Tuning a minibinder against a biofilm growth-associated repressor

The target is the biofilm growth-associated repressor from Chloroflexota, possibly just one domain of it.

Target sequence: MRDENQEPVAALFKALMHPTRIAILDLLREGAQCVCHLEAALDVRQAYVSQQLSVLREAGLVEDERDGLNVYYRVLKPEVYALLDRARAITGTQPMSPLASDQKEACPCPKCASSTLEKQSLERNR

Starting minibinder, 63 residues: SFKSPEQWIRWFRAILEILLKLGPSDETFDEMERVGKEAGRENGVPEEIVERLIAEAREARRS

The predicted pose of the binder on its target:
């Protein structure tokens, strides 16, 4: 056909065949998230999350945006969610623990060290 | 994460079912086989199973 968007179908489906990449997309459904949030929500090694984000970026599904010291990721092609929803309907599967990972406004990850250091200081001095 | 190789196989079949609705080329099936074998190994699925699933999808396209 005439679609020259450099978005081959196989590359798209390859990106969807890894459970961590599926979970990353689920977490990004509500909007952009920082890498630290994704690491904390998925409870996996930071290097591994970064590796999976790189695959998604190379597939054209997400992009990174720097804002000061933070790197945020967001979905470029929200149509991917229709594919995920259909595949989950066909297989009868559910996203992993989405309630715990749905806290969009909070970033409880260890990479937000200022919050952790502040809590440790307050507990010790209280 | 997938609980078993059988669960991954069901997911891969679902992906192929969706793919078939898009009118895939032979090149697309070749790529899907390659990436399916790689992902299948990570989930305890022998490559011959992926080959069979791809062959089934190619036959379904002809229908």
């Amino acid at each position: 056909m005439r679609d020259e968007n450099q978005e081959p179908v196989a590359a798209l489906f390859k990106a969807l065949m890894h459970p961590t990449r599926i979970a990353i997309l689920d977490l990004l459904r509500e909007g952009a998230q920082c890498v630290c949030h994704l690491e904390a929500a998925l409870d996996v090694r930071q290097a591994y999350v970064s590796q999976q984000l790189s695959v998604l970026r190379e597939a054209g599904l997400v992009e990174d945006e720097r804002d000061g010291l933070n790197v945020y990721y967001r979905v470029l092609k929200p149509e991917v969610y229709a594919l995920l929803d259909r595949a989950r309907a066909i297989t009868g599967t559910q996203p992993m623990s989405p309630l715990a990972s749905d806290q969009k406004e909070a970033c409880p990850c260890p990479k937000c060290a200022s919050s952790t250091l502040e809590k440790q200081s307050l507990e010790r001095n209280r | 994460s997938f609980k078993s190789p059988e669960q991954w196989i069901r997911w891969f079949r679902a992906i192929l079912e969706i793919l078939l609705k898009l009118g895939p080329s032979d090149e697309t099936f070749d790529e899907m086989e390659r990436v399916g074998k790689e992902a299948g190994r990570e989930n305890g699925v022998p490559e011959e199973i992926v080959e069979r699933l791809i062959a089934e999808a190619r036959e379904a396209r002809r229908s």

The site is mostly helical and draws mainly on two stretches of the target, Val9 to Ile22 and Leu83 to Thr93. All structures and outcomes here are computed, not measured. Every mutation is in the binder, and each variant is made from and compared with the reference, meaning the best design so far.

The first variant combines Ala14Gln, Ile15Phe, Leu19Met and Glu31Asp. Ala14 rests on target Ala87 and Ile90, Ile15 and Leu19 on target Phe13, and Glu31 on target Ala10. The predicted outcome is a loss of binding. No reliable pose emerges, and the four effects can't be separated.

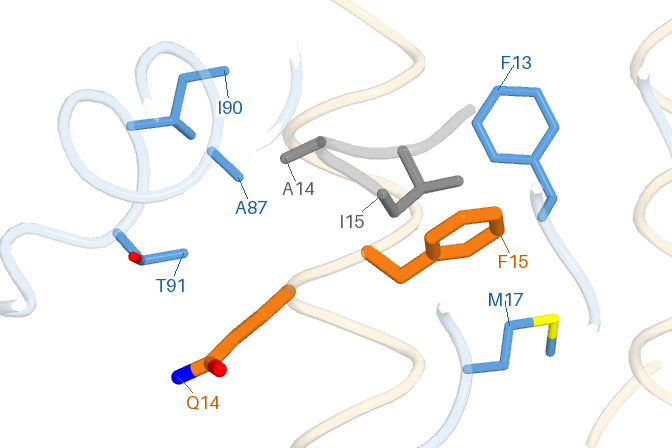
Ile15Phe and Ala14Gln near target Phe13, Ala87 and Ile90, with old side chains gray, new ones orange and target residues blue. Dashes in these pictures mark polar contacts in a single prediction; only those that persist from model to model count as bonds in the text.

Glu42Ile replaces a glutamate in the second helix that only grazes target His18. It weakens predicted binding. The placement is uncertain, and so faint an original contact doesn't explain the drop.

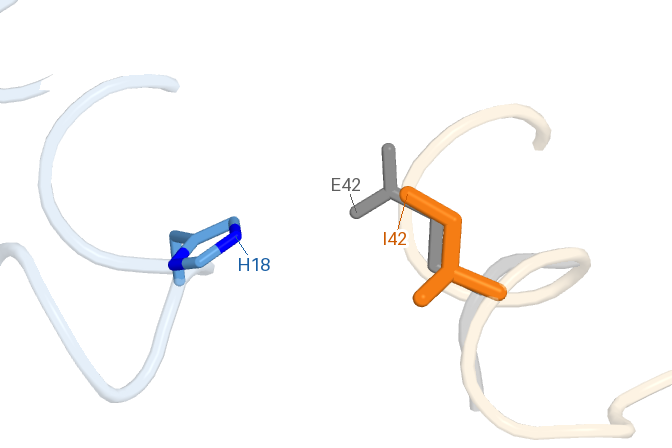
Glu42Ile by target His18, overlaid on the reference pose.

Leu19Asn changes a first-helix leucine lying against target Phe13. The modelled interaction loses strength. There is no dependable pose, but a polar amide is probably a poor substitute for leucine against an aromatic ring.

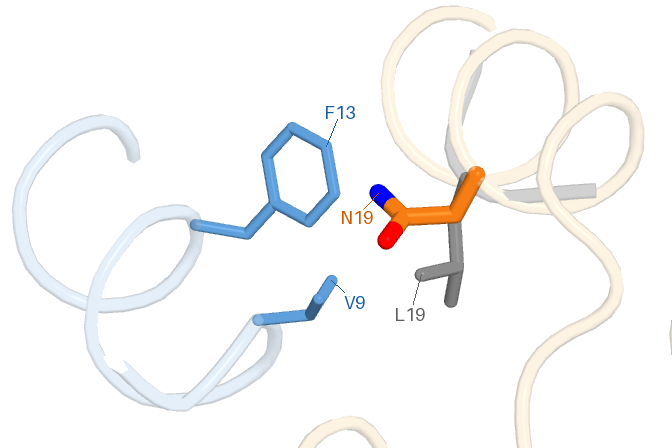
Leu19Asn by target Val9 and Phe13, overlaid on the reference pose.

Next come Glu17Ala, Thr28Ile, Glu31Arg and Ala39Asp together. Glu31 sits on target Ala10, while Glu17, Thr28 and Ala39 brush target Ile90, Val9 and Met17, respectively. The computed call is a loss. With the pose unresolved, no single mutation can be blamed.

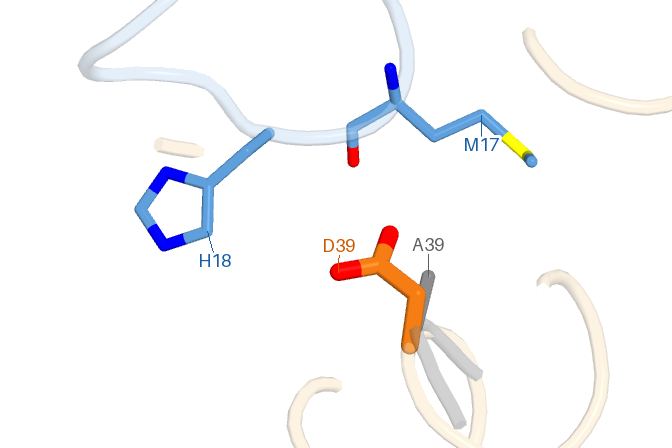
Ala39Asp by target Met17 and His18, overlaid on the reference pose.

Ala39Phe puts a ring where alanine just reaches target Met17. This makes for a worse predicted binder. The ring may be too bulky or rigid here, though the model is too uncertain to show a clash.

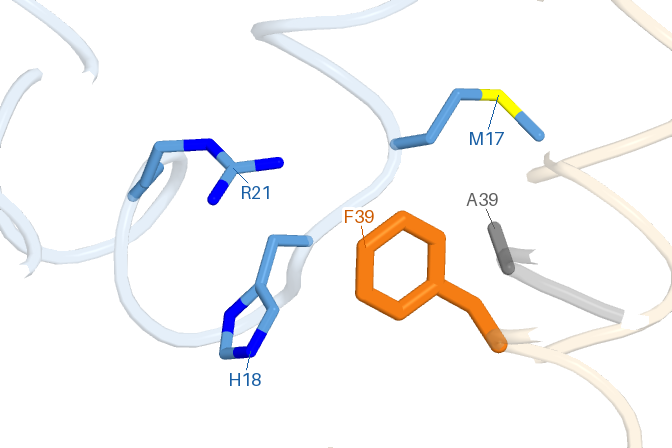
Ala39Phe near target Met17, His18 and Arg21.

Another variant has Lys21Pro, Glu31Thr, Gly36Asn and Ala39Leu. Lys21 lies near the like-charged target Arg86, Glu31 meets target Ala10, and Gly36 and Ala39 skim target Met17. Predicted affinity goes down, with no trustworthy pose. Proline tends to disrupt helices, making it a suspect, but it isn't tested alone.

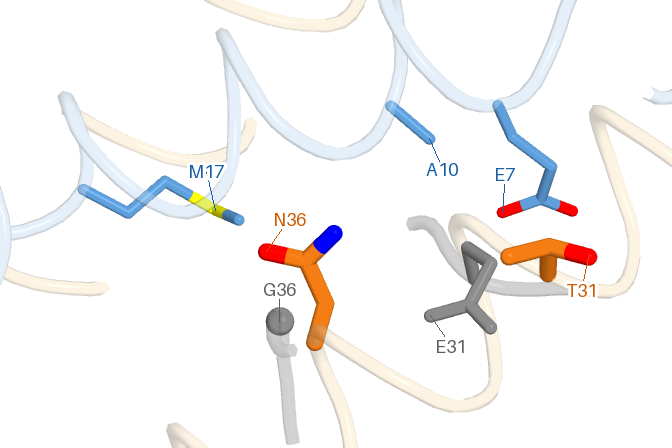
Glu31Thr and Gly36Asn near target Glu7, Ala10 and Met17.

Ala39Leu by itself enlarges that alanine at the edge of target Met17. The outcome is no real change in predicted binding. The pose is uncertain, but flexible leucine seems tolerated where phenylalanine isn't, so the previous loss probably involves the other mutations.

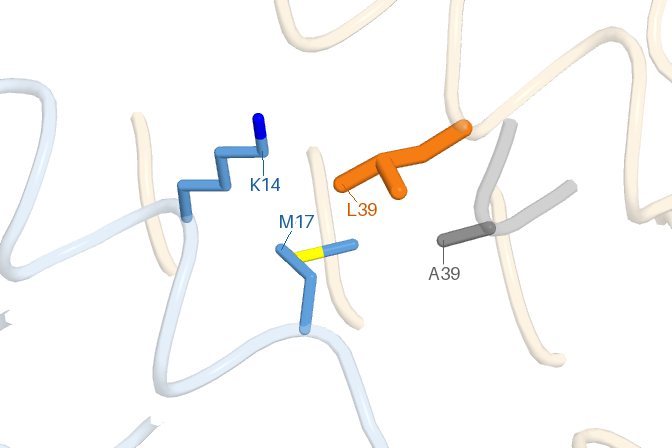
Ala39Leu near target Lys14 and Met17.

Now take Trp11Tyr, Ile15Phe, Glu17Met and Val35Asp. Trp11 hydrogen-bonds to the backbone of target Leu16 and nestles among target Ile22, Leu84, Ala87, Arg88 and Thr91. Ile15 contacts target Phe13, Glu17 grazes target Ile90, and Val35 leans on target Lys14 and Met17. The set weakens predicted binding and gives no clear pose. Losing the well-embedded indole is one plausible cause.

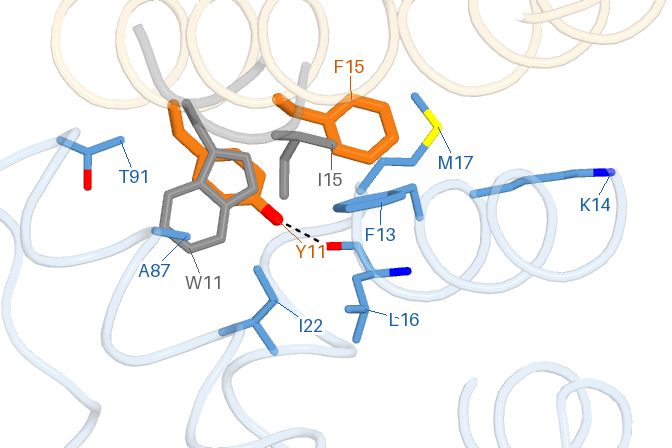
Trp11Tyr and Ile15Phe near target Phe13, Leu16, Met17 and Ile22.

Glu31Arg alone reverses the charge of the side chain over target Ala10. The predicted interaction keeps about the same strength. Although the docking is unsure, this suggests the charge at position 31 matters little.

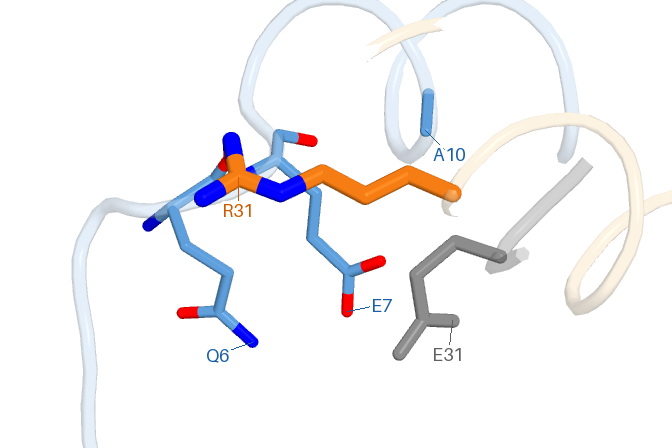
Glu31Arg near target Gln6, Glu7 and Ala10.

Ile15Val trims one carbon from a side chain pressed against target Phe13. The computed call is a loss. No firm pose is available, but valine may fall short of the ring, and it also favors helix less than isoleucine does.

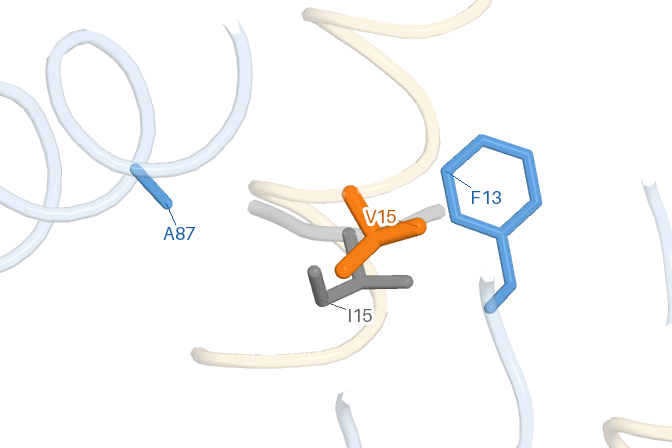
Ile15Val near target Phe13 and Ala87.

Phe2Tyr, Glu17Asp, Leu22Tyr and Glu31Ser arrive together. Phe2, in a loop, lies on target Pro19, Leu22 on target Phe13 and Glu31 on target Ala10, while Glu17 hardly reaches target Ile90. They make for a worse predicted binder. The pose is unsettled and the cause stays open.

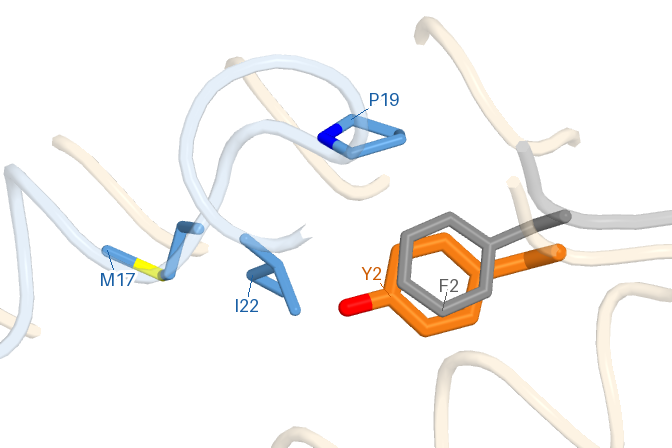
Phe2Tyr near target Met17, Pro19 and Ile22.

The next set is Phe2Trp, Trp11Ile, Glu17Phe and Met32Ala. Phe2 covers target Pro19, Trp11 fills the pocket by target Leu16, Glu17 brushes target Ile90, and Met32 spans target Ala10 and Phe13. Predicted affinity falls, without a credible pose. Isoleucine can't make tryptophan's side-chain hydrogen bond and alanine lacks methionine's reach, so either could contribute.

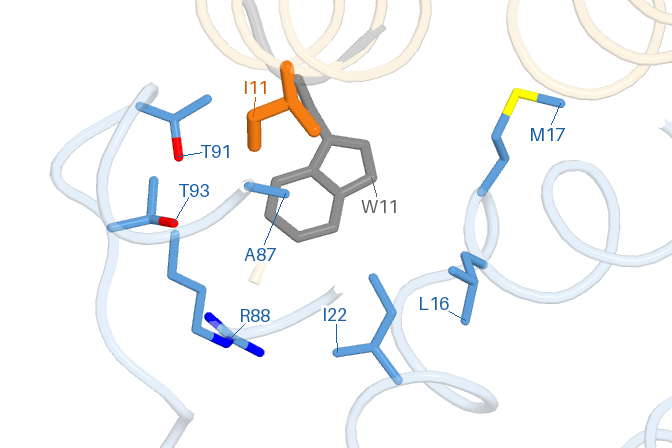
Trp11Ile among target Leu16, Ile22, Ala87 and Arg88, overlaid on the reference pose.

Lys21Glu flips the charge of the first-helix lysine close to target Arg86. The outcome is a gain in predicted binding. Glu21 forms a salt bridge with that arginine, so the likely reason is that repulsion has become attraction. This variant becomes the reference.

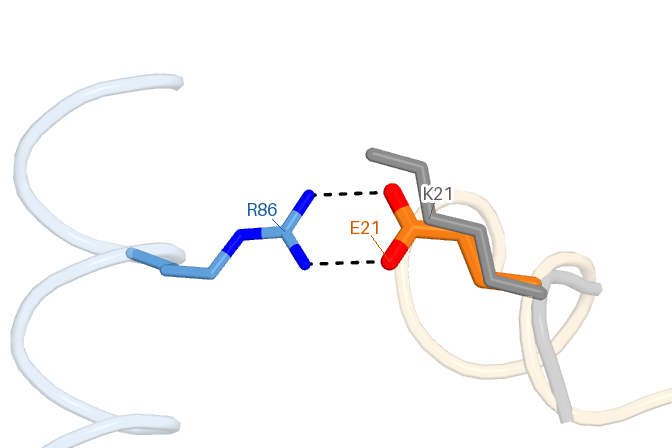
Lys21Glu beside target Arg86.

On that background come Phe2Ser, Ala14Gly, Leu19Ile and Glu42Val. Phe2 contacts target Pro19, Ala14 target Ala87 and Ile90, and Leu19 target Phe13, while Glu42 has no consistent partner. Together they sharply weaken predicted binding. The model finds no convincing pose. Shrinking or reshaping several hydrophobic contacts, and putting glycine in a helix, could all play a part.

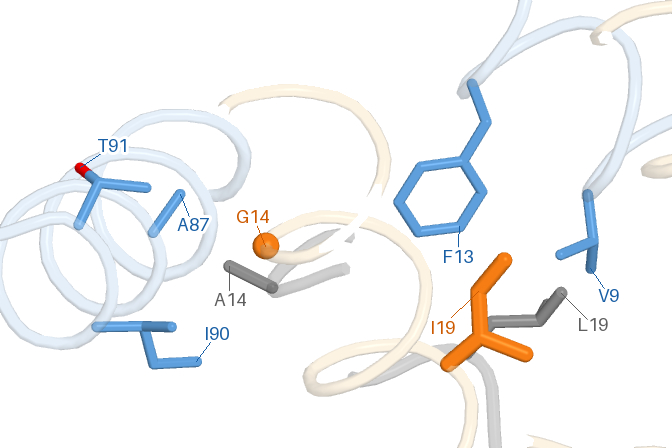
Ala14Gly and Leu19Ile near target Val9, Phe13, Ala87 and Ile90.

Val35Ala shortens a second-helix residue that rests on target Lys14 in the current reference. The modelled interaction holds roughly its strength. Ala35 touches target Lys14 and Met17, while binder Met32 loses target Ala10. Valine's extra bulk appears dispensable, but the reference stays as it is.

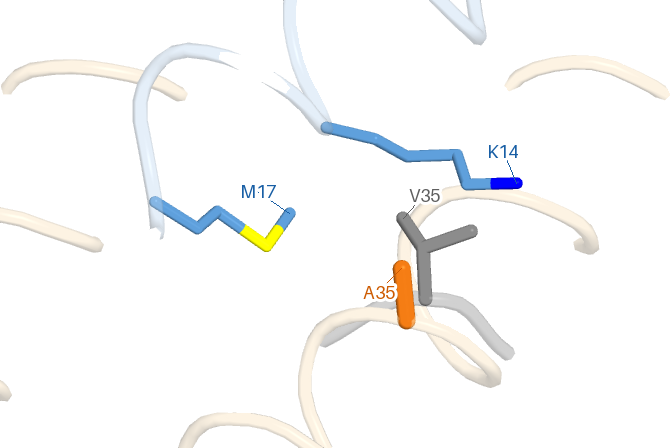
Val35Ala near target Lys14 and Met17.

Thr28Glu alters a second-helix threonine that now has no stable target contact. The computed call is a large gain. Glu28 lies against target Val9 and hydrogen-bonds to its backbone. Binder Phe12 and Leu16 also pick up target Phe13, and binder Leu19 picks up target Leu12. The longer side chain may help seat the whole hydrophobic face more snugly. This is the new reference.

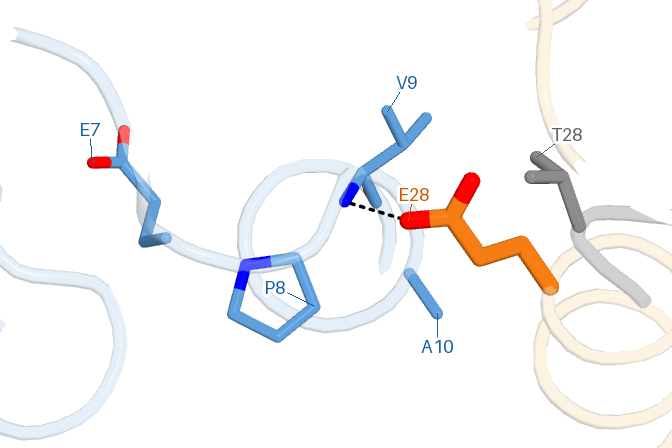
Thr28Glu near target Glu7, Pro8, Val9 and Ala10.

Trp11Gln changes only the tryptophan that bonds to the target Leu16 backbone and sits among target Ile22, Leu84, Ala87 and Arg88. It makes for a worse predicted binder. Gln11 merely skims target Leu16, Ile22 and Thr91, and the hydrogen bond is gone. The pocket seems to need the indole's size and shape, which fits the losses in the sets carrying tyrosine or isoleucine here.

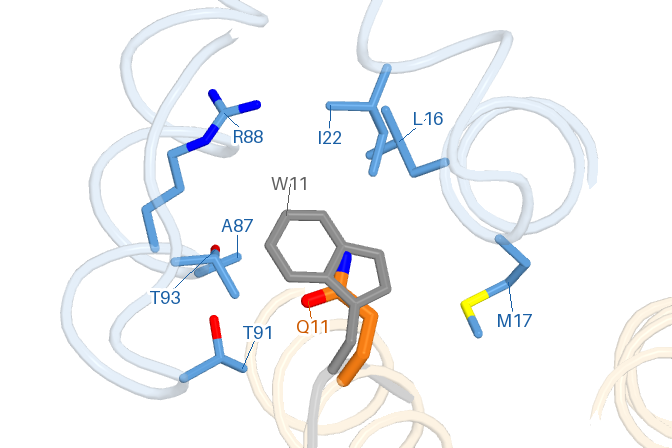
Trp11Gln among target Leu16, Ile22, Ala87 and Thr91.

Gln7Glu, Gly23Ala, Asp30Glu and Val35Ala go in together. Gln7 touches target Thr93 and Val35 target Lys14, whereas Gly23, in a loop, and Asp30 have no lasting contacts. Predicted affinity goes up, and the reference takes all four.

Of the new residues only Ala35 holds a contact, with target Ala10. Elsewhere, binder Glu38 gains a salt bridge with target Lys14, binder Glu42 meets target His18, and binder Met32 reaches target Val9. Binder Leu22 and Pro24 leave that valine, and Glu28 loses its hydrogen bond. The second helix may have settled differently, but no one mutation earns the credit, and Val35Ala alone made little difference earlier.

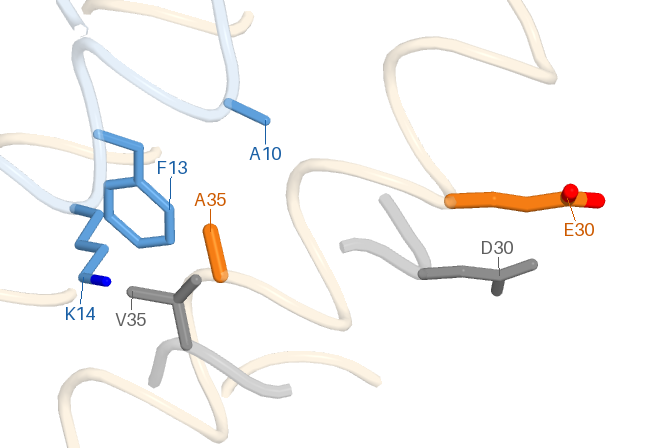
Val35Ala and Asp30Glu, with target Ala10, Phe13 and Lys14.

Then there is Phe2Ala with Leu22Phe, Ala35Asp and Asn43Glu. Phe2 lies on target Pro19 and Ile22, Leu22 grazes target Val9, Ala35 touches target Ala10, and Asn43 hydrogen-bonds to the target Met17 backbone. The predicted outcome is a loss of binding.

Ala2 loses its hold on the target, and Glu43 trades the hydrogen bond for contact with target Pro19. Phe22 reaches target Val9 and Leu83, Asp35 meets target Lys14, and binder Glu28 regains its hydrogen bond. However, binder Trp8 and Trp11 come off target Met17, and binder Ile18 comes off target Leu83. The new contacts apparently don't make up for those lost around target Met17 and Pro19.

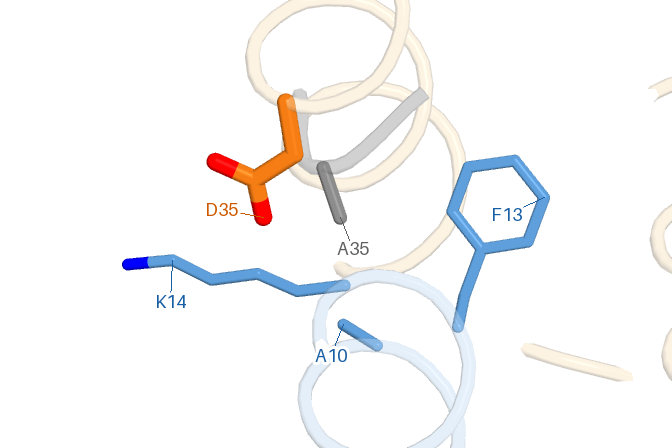
Ala35Asp near target Ala10, Phe13 and Lys14.

The best design overall carries Gln7Glu, Lys21Glu, Gly23Ala, Thr28Glu, Asp30Glu and Val35Ala. It is predicted to bind far better than the start, with a confidently modelled interface.

Final sequence: SFKSPEEWIRWFRAILEILLELAPSDEEFEEMERAGKEAGRENGVPEEIVERLIAEAREARRS

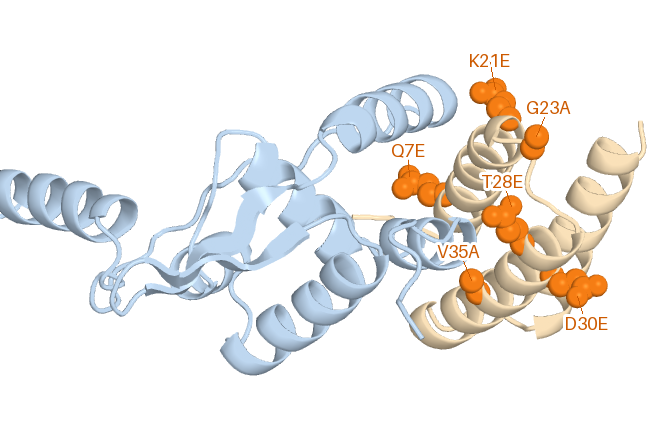
The final complex, with the target pale blue, the binder pale orange and side chains that differ from the start as orange spheres.

For this target, the predictions favor a hydrophobic first helix. They favor tryptophan at binder position 11, filling the pocket and bonding to the target Leu16 backbone, and Phe12, Ile15, Leu16 and Leu19 around target Phe13. Binder Ala14 and Ile18 cover the patch at target Ala87, and Phe2 covers target Pro19 and Ile22, though these three positions are never varied alone.

Around that core, the models favor an acid at binder position 21, facing target Arg86, and glutamate at 28, even though its hydrogen bond doesn't persist in the final design. That design also pairs binder Glu38 with target Lys14, binder Glu42 with target Arg21, and binder Asn43 with the target Met17 backbone. Binder positions 31 and 35 look more forgiving. The predictions argue against replacing the tryptophan at 11, shortening Ile15, making Leu19 polar, putting phenylalanine at 39 or isoleucine at 42, and leaving a positive charge opposite target Arg86.